Client: The target is a DUF3102 domain-containing protein from Bacillales: MHRIGGGKMHEVMNLSNDINVITAEIKSYQQIAGQSIFEIGRRLRHVKENDLVHGQWTKWCEEEVDMDRTQADKFIMIAKELPNECTYTHLGFRALYEIATISPEERVKPHTIPSTGEEKTVNEMTVREVREVKKALKEKEKQLQQETEKRKRAEQETFAARKSEQLTRKQLEEREEQELQIIERE

The starting binder is: MTKKEIIKAFDAGFDEMIFDAMRAFSNNNPDADDEEEAAFDKFINELYDIHEARREELVKYLAAL

Co-folded model of the target and the binder:
Amino acid sequence: MHRIGGGKMHEVMNLSNDINVITAEIKSYQQIAGQSIFEIGRRLRHVKENDLVHGQWTKWCEEEVDMDRTQADKFIMIAKELPNECTYTHLGFRALYEIATISPEERVKPHTIPSTGEEKTVNEMTVREVREVKKALKEKEKQLQQETEKRKRAEQETFAARKSEQLTRKQLEEREEQELQIIERE
Amino acid sequence: MTKKEIIKAFDAGFDEMIFDAMRAFSNNNPDADDEEEAAFDKFINELYDIHEARREELVKYLAAL
């Protein structure tokens, strides 16, 4: 009777000492973890949107899923807002949530990271970098609103000035017509 | 509209308000610490409590029709 090869069983059960193998394995598990976030979110969304627990959303989340209701909403937002999960499966939960709160229009653009000057798409950013870009986007929006109000005020002032000039010209024309009528009498 | 459709619309309106609030908080407070996030989460939970109470009232009203 041949001895069963314990060496093969131990190699399958034991971790590799090759850093390249370990690195590849960690990255594979990161992708699985990222994909799991989307699948949890899709299922939570399905339950909530179809009222499968008959108005007992908070109770079901806490008692059956062991998840706080606000955390469940964050999962739902990720699944709802990020349609191509393959692009994002390497990211952790916080990064995914932060990206999901960015408008769809801005998510597809590269952005310059204020602190480094690097240009990155959101899937290449750390949580800190996503937050820096959000801060820059908020400041840009504030400046645009201020410019728009200045232009709107200037347009209103121009309209009022043109109306005032129009009224003055009408009064002048009426006076000139009255003067001509007096001269014609003569 | 059916009673189920009315309740679904009531829930959908609340859900959109909650997601809008979450987006606004995240975008307006990118440097929020754990305490600030917990305070926001507490506020959201208070809104859910209000919604659930009003949802119960709506269900009772519809059942009486």
């Amino acid at each position: 009777m041949h001895r069963i090869g314990g060496g093969k069983m131990h190699e399958v059960m034991n971790l590799s000492n090759d850093i390249n193998v370990i690195t590849a394995e960690i990255k594979s598990y990161q992708q699985i973890a990222g994909q799991s976030i989307f699948e949890i979110g899709r299922r939570l969304r399905h339950v909530k949107e179809n009222d499968l627990v008959h108005g007992q959303w908070t109770k079901w989340c806490e008692e059956e899923v062991d998840m706080d209701r606000t955390q469940a909403d964050k999962f739902i937002m990720i699944a709802k807002e990020l349609p191509n999960e393959c692009t994002y499966t390497h990211l952790g939960f916080r990064a995914l949530y932060e990206i999901a709160t960015i408008s769809p229009e801005e998510r597809v653009k590269p952005h310059t990271i204020p602190s480094t000057g690097e240009e990155k798409t959101v899937n290449e950013m750390t949580v800190r970098e996503v937050r820096e870009v959000k801060k820059a986007l908020k400041e840009k929006e504030k400046q645009l609103q201020q410019e728009t109000e200045k232009r709107k005020r200037a347009e209103q002032e121009t309209f009022a000035a043109r109306k005032s000039e129009q009224l003055t010209r009408k009064q002048l024309e009426e006076r000139e017509e009255q003067e001509l009528q007096i001269i014609e009498r003569e | 509209m059916t009673k189920k459709e009315i309740i679904k619309a009531f829930d959908a309106g609340f859900d959109e308000m909650i997601f809008d609030a979450m987006r606004a908080f995240s975008n307006n407070n990118p440097d929020a610490d754990d305490e600030e996030e917990a305070a926001f989460d507490k506020f959201i939970n208070e809104l859910y409590d209000i919604h659930e109470a009003r949802r119960e009232e709506l269900v009772k009203y519809l059942a009486a029709l």

Consultant: All structures and binding effects discussed here are computed predictions, not measurements.

Client: The first step makes D15E, D31Y, E37F and Y48F in the binder. What happens?

Consultant: Originally, D15 forms a salt bridge with target K48, D31 with K135, and E37 with R94 and R131, while Y48 hydrogen-bonds to target K48 and D73. The modelled interaction gets weaker. E15 still pairs with K48, but the new rings at 31 and 37 give up the salt bridges, and F48 lacks the hydroxyl for hydrogen bonding. These losses probably matter, though their effects cannot be separated.

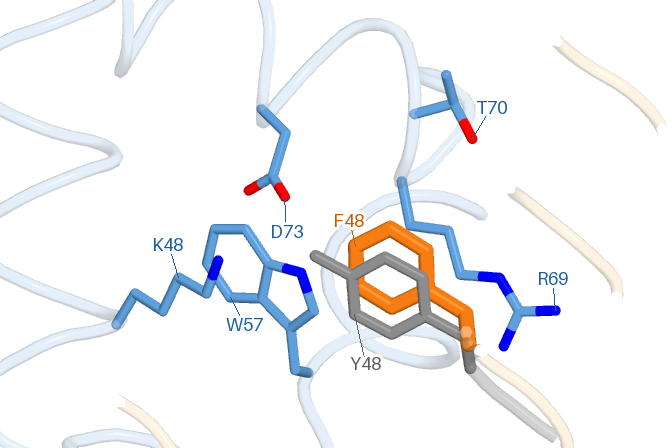
Y48F beside target K48, W57, R69, T70 and D73, with the old side chain gray, the new one orange and target residues blue. In every panel, a dashed line is a polar contact in that particular model; the discussion ignores those that don't recur across predictions.

Client: What about E37K alone?

Consultant: E37, on the binder's second helix, pairs with target R94 and R131. The modelled interaction becomes much weaker. Lysine puts a positive charge beside both arginines, likely turning attraction into repulsion.

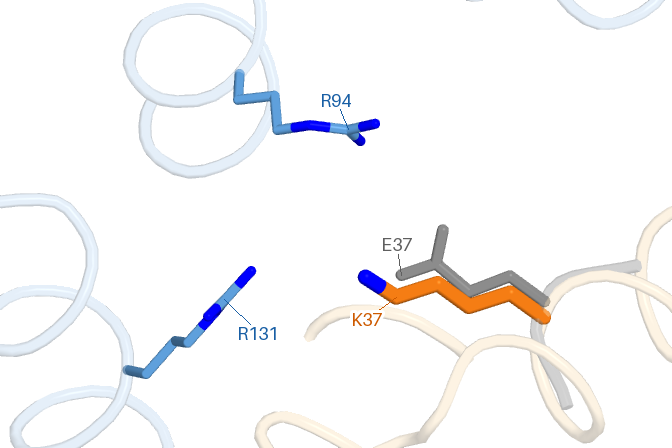
E37K with target R94 and R131.

Client: And F25W?

Consultant: F25, on the first helix, has no lasting contact with the target. This step strengthens the modelled interaction and becomes the current lead. W25 has no lasting contact either. Elsewhere, binder E37 gains a salt bridge to target K74 and binder E16 loses one to K80, but the contacts offer no clear explanation.

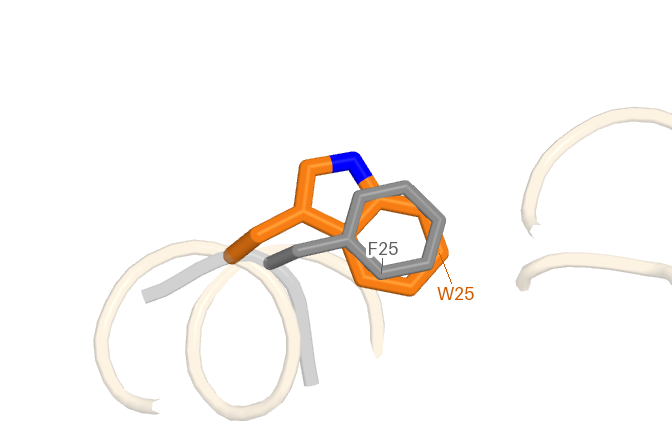
F25W, with no target residue near enough to draw.

Client: Suppose I18V, M22Q, E37V and N45P go in together?

Consultant: I18 grazes target D73, and M22 nestles against D73, K74, M77 and Y97. E37 pairs with target K74 and R94, and N45 hydrogen-bonds to R69. The modelled interaction is far weaker, and no reliable binding arrangement emerges. Lost packing, lost charge and a proline within a helix are all plausible causes.

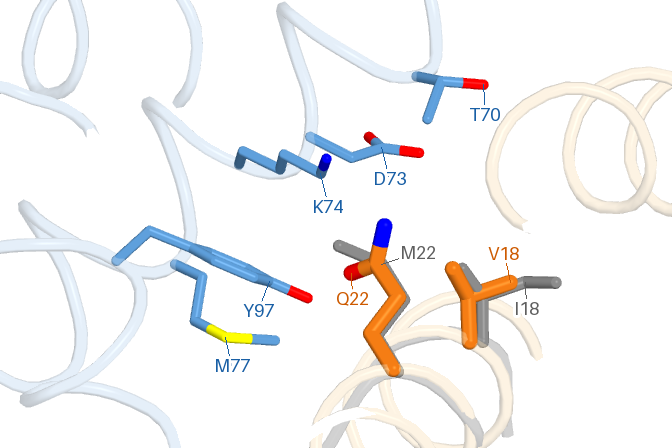
M22Q and I18V with target T70, D73, K74, M77 and Y97.

Client: How do D15N, N27V, D31W and E52Q fare?

Consultant: D15, D31 and E52 form salt bridges with target K48, K135 and R69, respectively. E52 also hydrogen-bonds to target T58, and N27 to the backbone of T101. Together they weaken the modelled interaction. Those polar links disappear, while V27 rests against target K138 and W31 against R128 and E132. The new packing apparently cannot compensate.

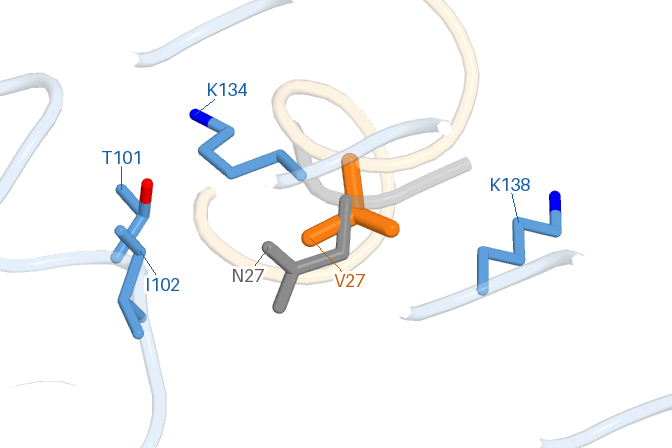
N27V with target T101, I102, K134 and K138.

Client: What about D15E, M22A, N45F and D49H?

Consultant: D15 pairs with target K48, M22 sits against the patch around M77 and Y97, and both N45 and D49 hold target R69. A much weaker modelled interaction results, with the binder's placement too uncertain to assign contacts. Shrinking M22 while removing two polar partners of R69 could explain it.

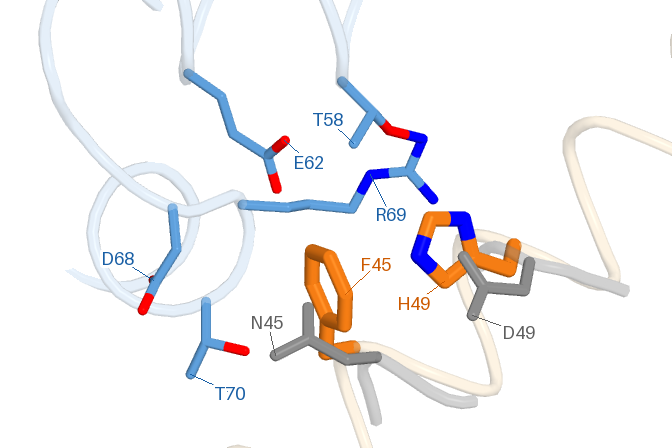
N45F and D49H with target T58, E62, D68, R69 and T70.

Client: What does F19M do?

Consultant: F19, on the first helix, lies against target D73, I76 and M77. The modelled interaction weakens. Methionine touches the same residues, so the contacts alone do not say why; its greater flexibility may be a cost.

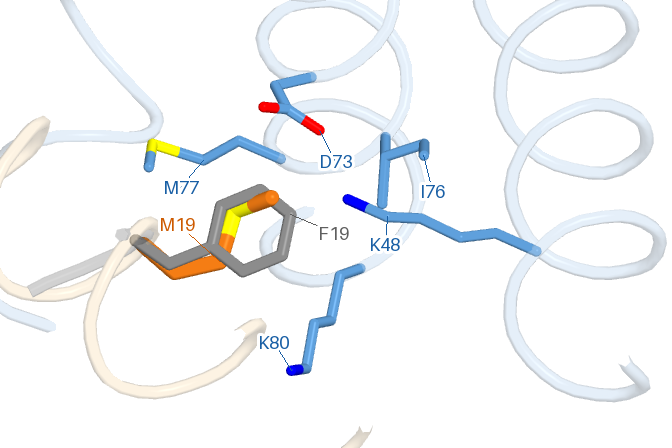
F19M with target K48, D73, I76, M77 and K80.

Client: And R23N, one turn along?

Consultant: R23 leans on target M77 and T101 and forms a salt bridge with E81. Here the modelled interaction gets weaker. Asparagine keeps only the T101 contact, probably because it lacks arginine's reach and positive charge.

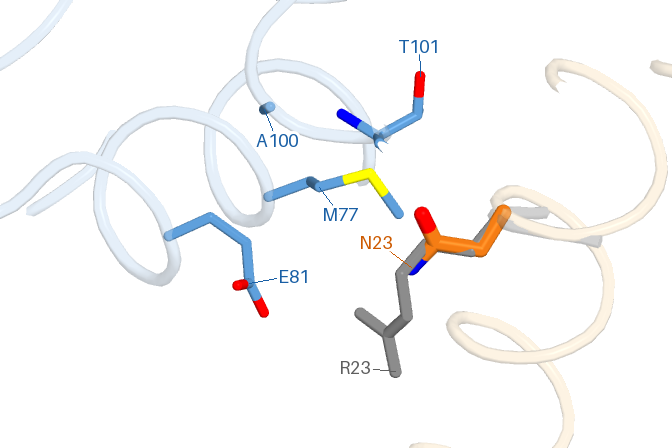
R23N with target M77, E81, A100 and T101.

Client: What if a step combines R23E, D41S, E52R and R55M?

Consultant: Each original residue forms a salt bridge, with target E81, K74, R69 and D51, respectively. The modelled interaction comes out weaker. All those bridges vanish, although S41 hydrogen-bonds to target R69 and T70, and R52 to Q56. Poorer charge matching is the likely cause, with no single substitution isolated.

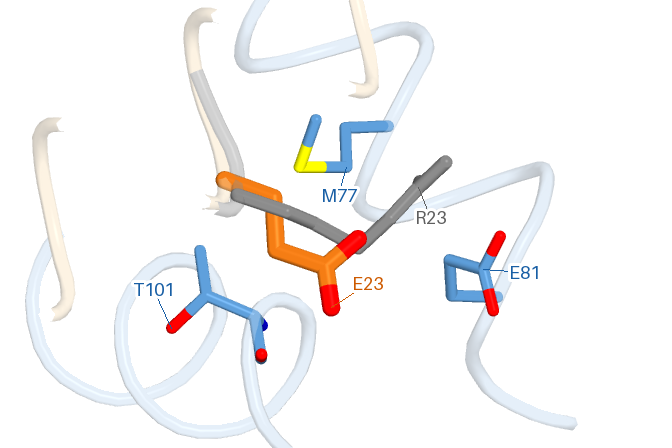
R23E with target M77, E81 and T101.

Client: How about D15P?

Consultant: D15 lies against target K48 and pairs with its charge. The modelled interaction weakens sharply. Proline still touches K48 but loses the salt bridge, and binder R23 and I44 lose packing against target M77 and T70. Because proline cannot donate a backbone hydrogen bond, it may also distort the first helix.

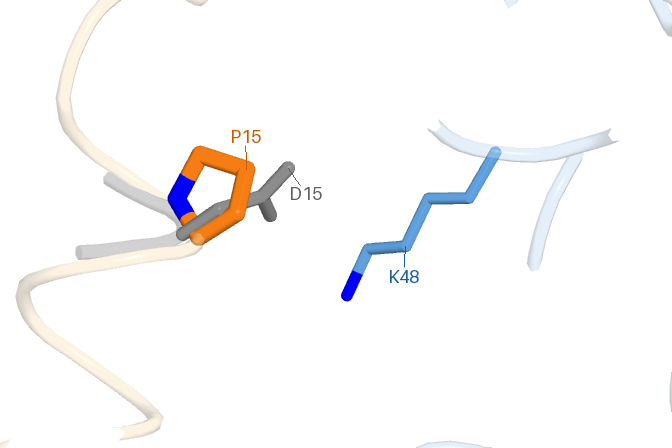
D15P with target K48.

Client: And N28D?

Consultant: N28, near the end of the first helix, has a backbone hydrogen bond with target K138. The modelled interaction gets stronger, so N28D joins F25W in the current lead. Aspartate keeps that bond without adding a salt bridge. Its negative charge may suit this lysine-rich stretch of the target, though the contacts do not establish that.

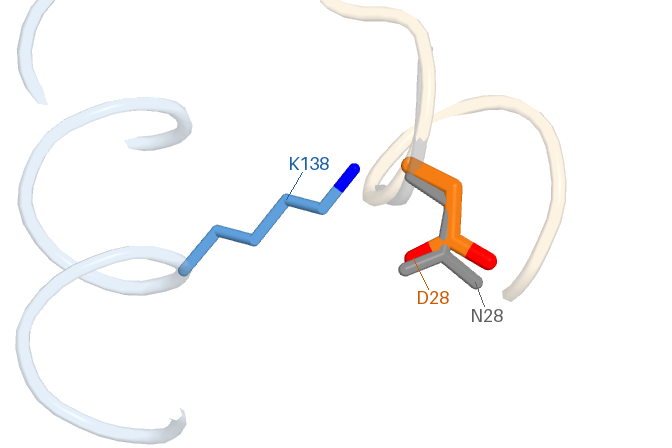
N28D with target K138.

Client: What comes of I44K?

Consultant: I44, on the second helix, rests on target T70. The modelled interaction is about as strong as before, and the current lead stays. Lysine also rests on T70, though the binder shifts; its hydrocarbon stem may stand in for isoleucine.

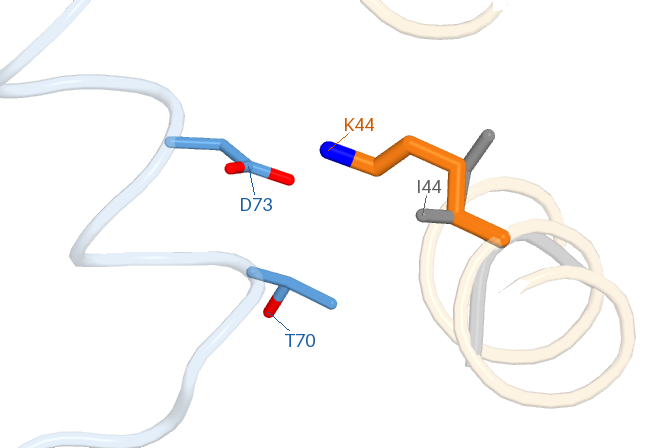
I44K with target T70 and D73.

Client: What about D41E?

Consultant: D41 touches target T70 and pairs with K74. The modelled interaction is essentially unchanged, so the substitution is set aside. Glutamate loses the T70 packing but keeps the salt bridge, suggesting that either acid serves.

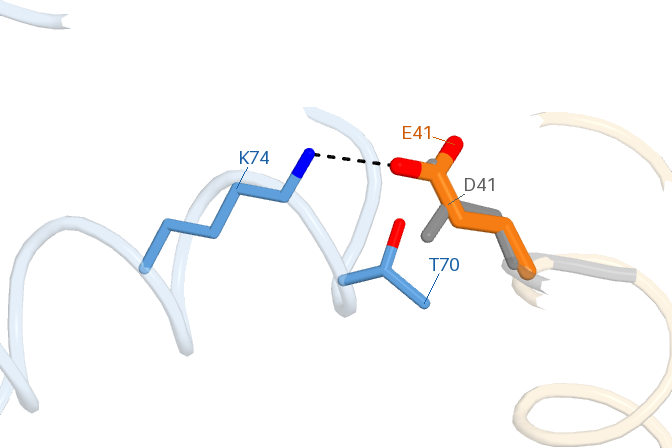
D41E with target T70 and K74.

Client: And L47A?

Consultant: L47, on the second helix, makes no persistent target contact. The modelled interaction holds about level, leaving the current lead in place. Alanine makes none either, which probably explains the tolerance.

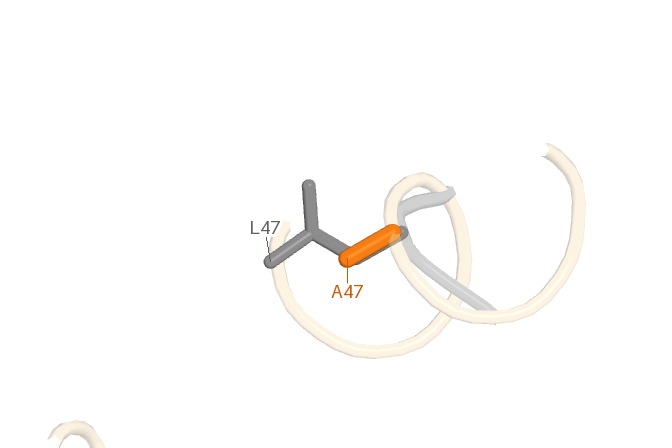
L47A, with no target residue near enough to draw.

Client: How does N27Y fare?

Consultant: N27 hydrogen-bonds to the backbone of target T101. This step weakens the modelled interaction. Tyrosine instead reaches target L137 and E141, hydrogen-bonding to the latter. As with the group containing N27V, new contacts do not seem to replace the backbone bond.

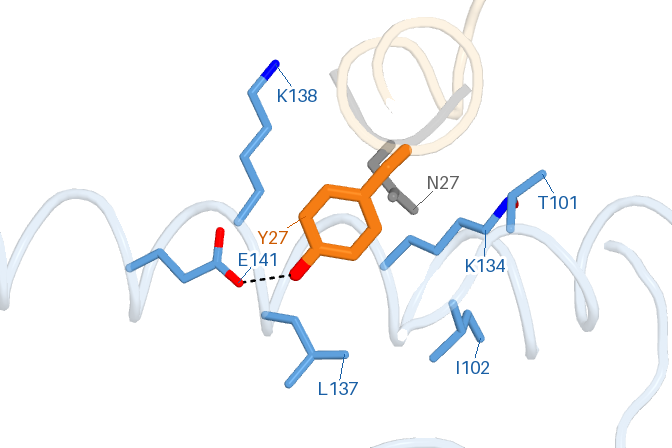
N27Y with target T101, I102, K134, L137, K138 and E141.

Client: What happens with F19L, D41E, I44K and L47A together?

Consultant: F19 lies against target D73, I76 and M77. D41 and I44 touch target T70, D41 also pairs with K74, and L47 has no regular partner. The modelled interaction grows stronger, and all four enter the current lead. L19 keeps only the M77 contact, while E41 hydrogen-bonds to T70 and still pairs with K74. K44 stays on T70, close to the like charge of K74. Binder Y48 gains packing against target W57 and T70, and binder E37 loses its K74 bridge. The helices may settle more favorably. Three of these substitutions change little alone, but F19L is never tried by itself, so the credit belongs to the combination.

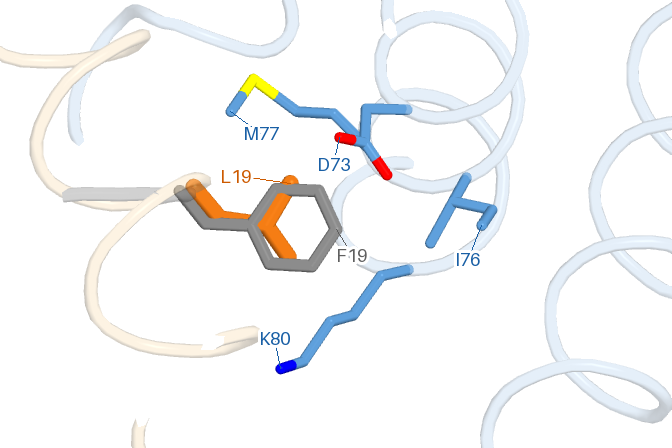
F19L with target D73, I76, M77 and K80.

Client: Which design is best overall?

Consultant: It carries F19L, F25W, N28D, D41E, I44K and L47A. Its modelled interaction is much stronger than the starting binder's, and its interface is predicted with confidence: MTKKEIIKAFDAGFDEMILDAMRAWSNDNPDADDEEEAAFEKFKNEAYDIHEARREELVKYLAAL

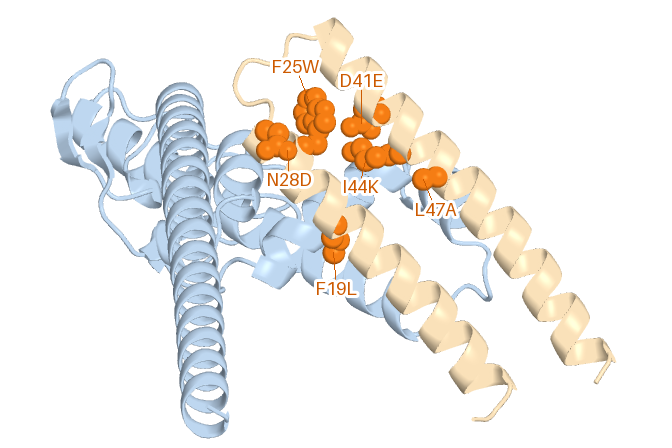
The whole final complex, with the target pale blue, the binder pale orange and side chains that differ from the start as orange spheres.

Client: So what does this target want from a binder?

Consultant: The predictions favor acidic side chains facing its positive residues: binder D15 at target K48, D31 at K135, E37 at R94, E41 at K74, and D49 and E52 at R69, with D28 near K138. Conversely, binder R23 and R55 meet target E81 and D51. Single substitutions support the pairings at 23 and 37 most clearly.

They also favor hydrophobic binder residues at 19 and 22 against target M77. Position 19 is selective: methionine does worse than phenylalanine, while leucine works in combination. Around this patch, binder S26 and N27 hydrogen-bond to target T101, N45 to R69, and Y48 to K48 and D73, although only N27 is varied alone. Tryptophan is preferred at 25 for unclear reasons, and 44 and 47 tolerate the changes tried.

The predictions argue against prolines in the contacting helices, reversing or removing paired charges, and trading well-placed polar contacts for bulk.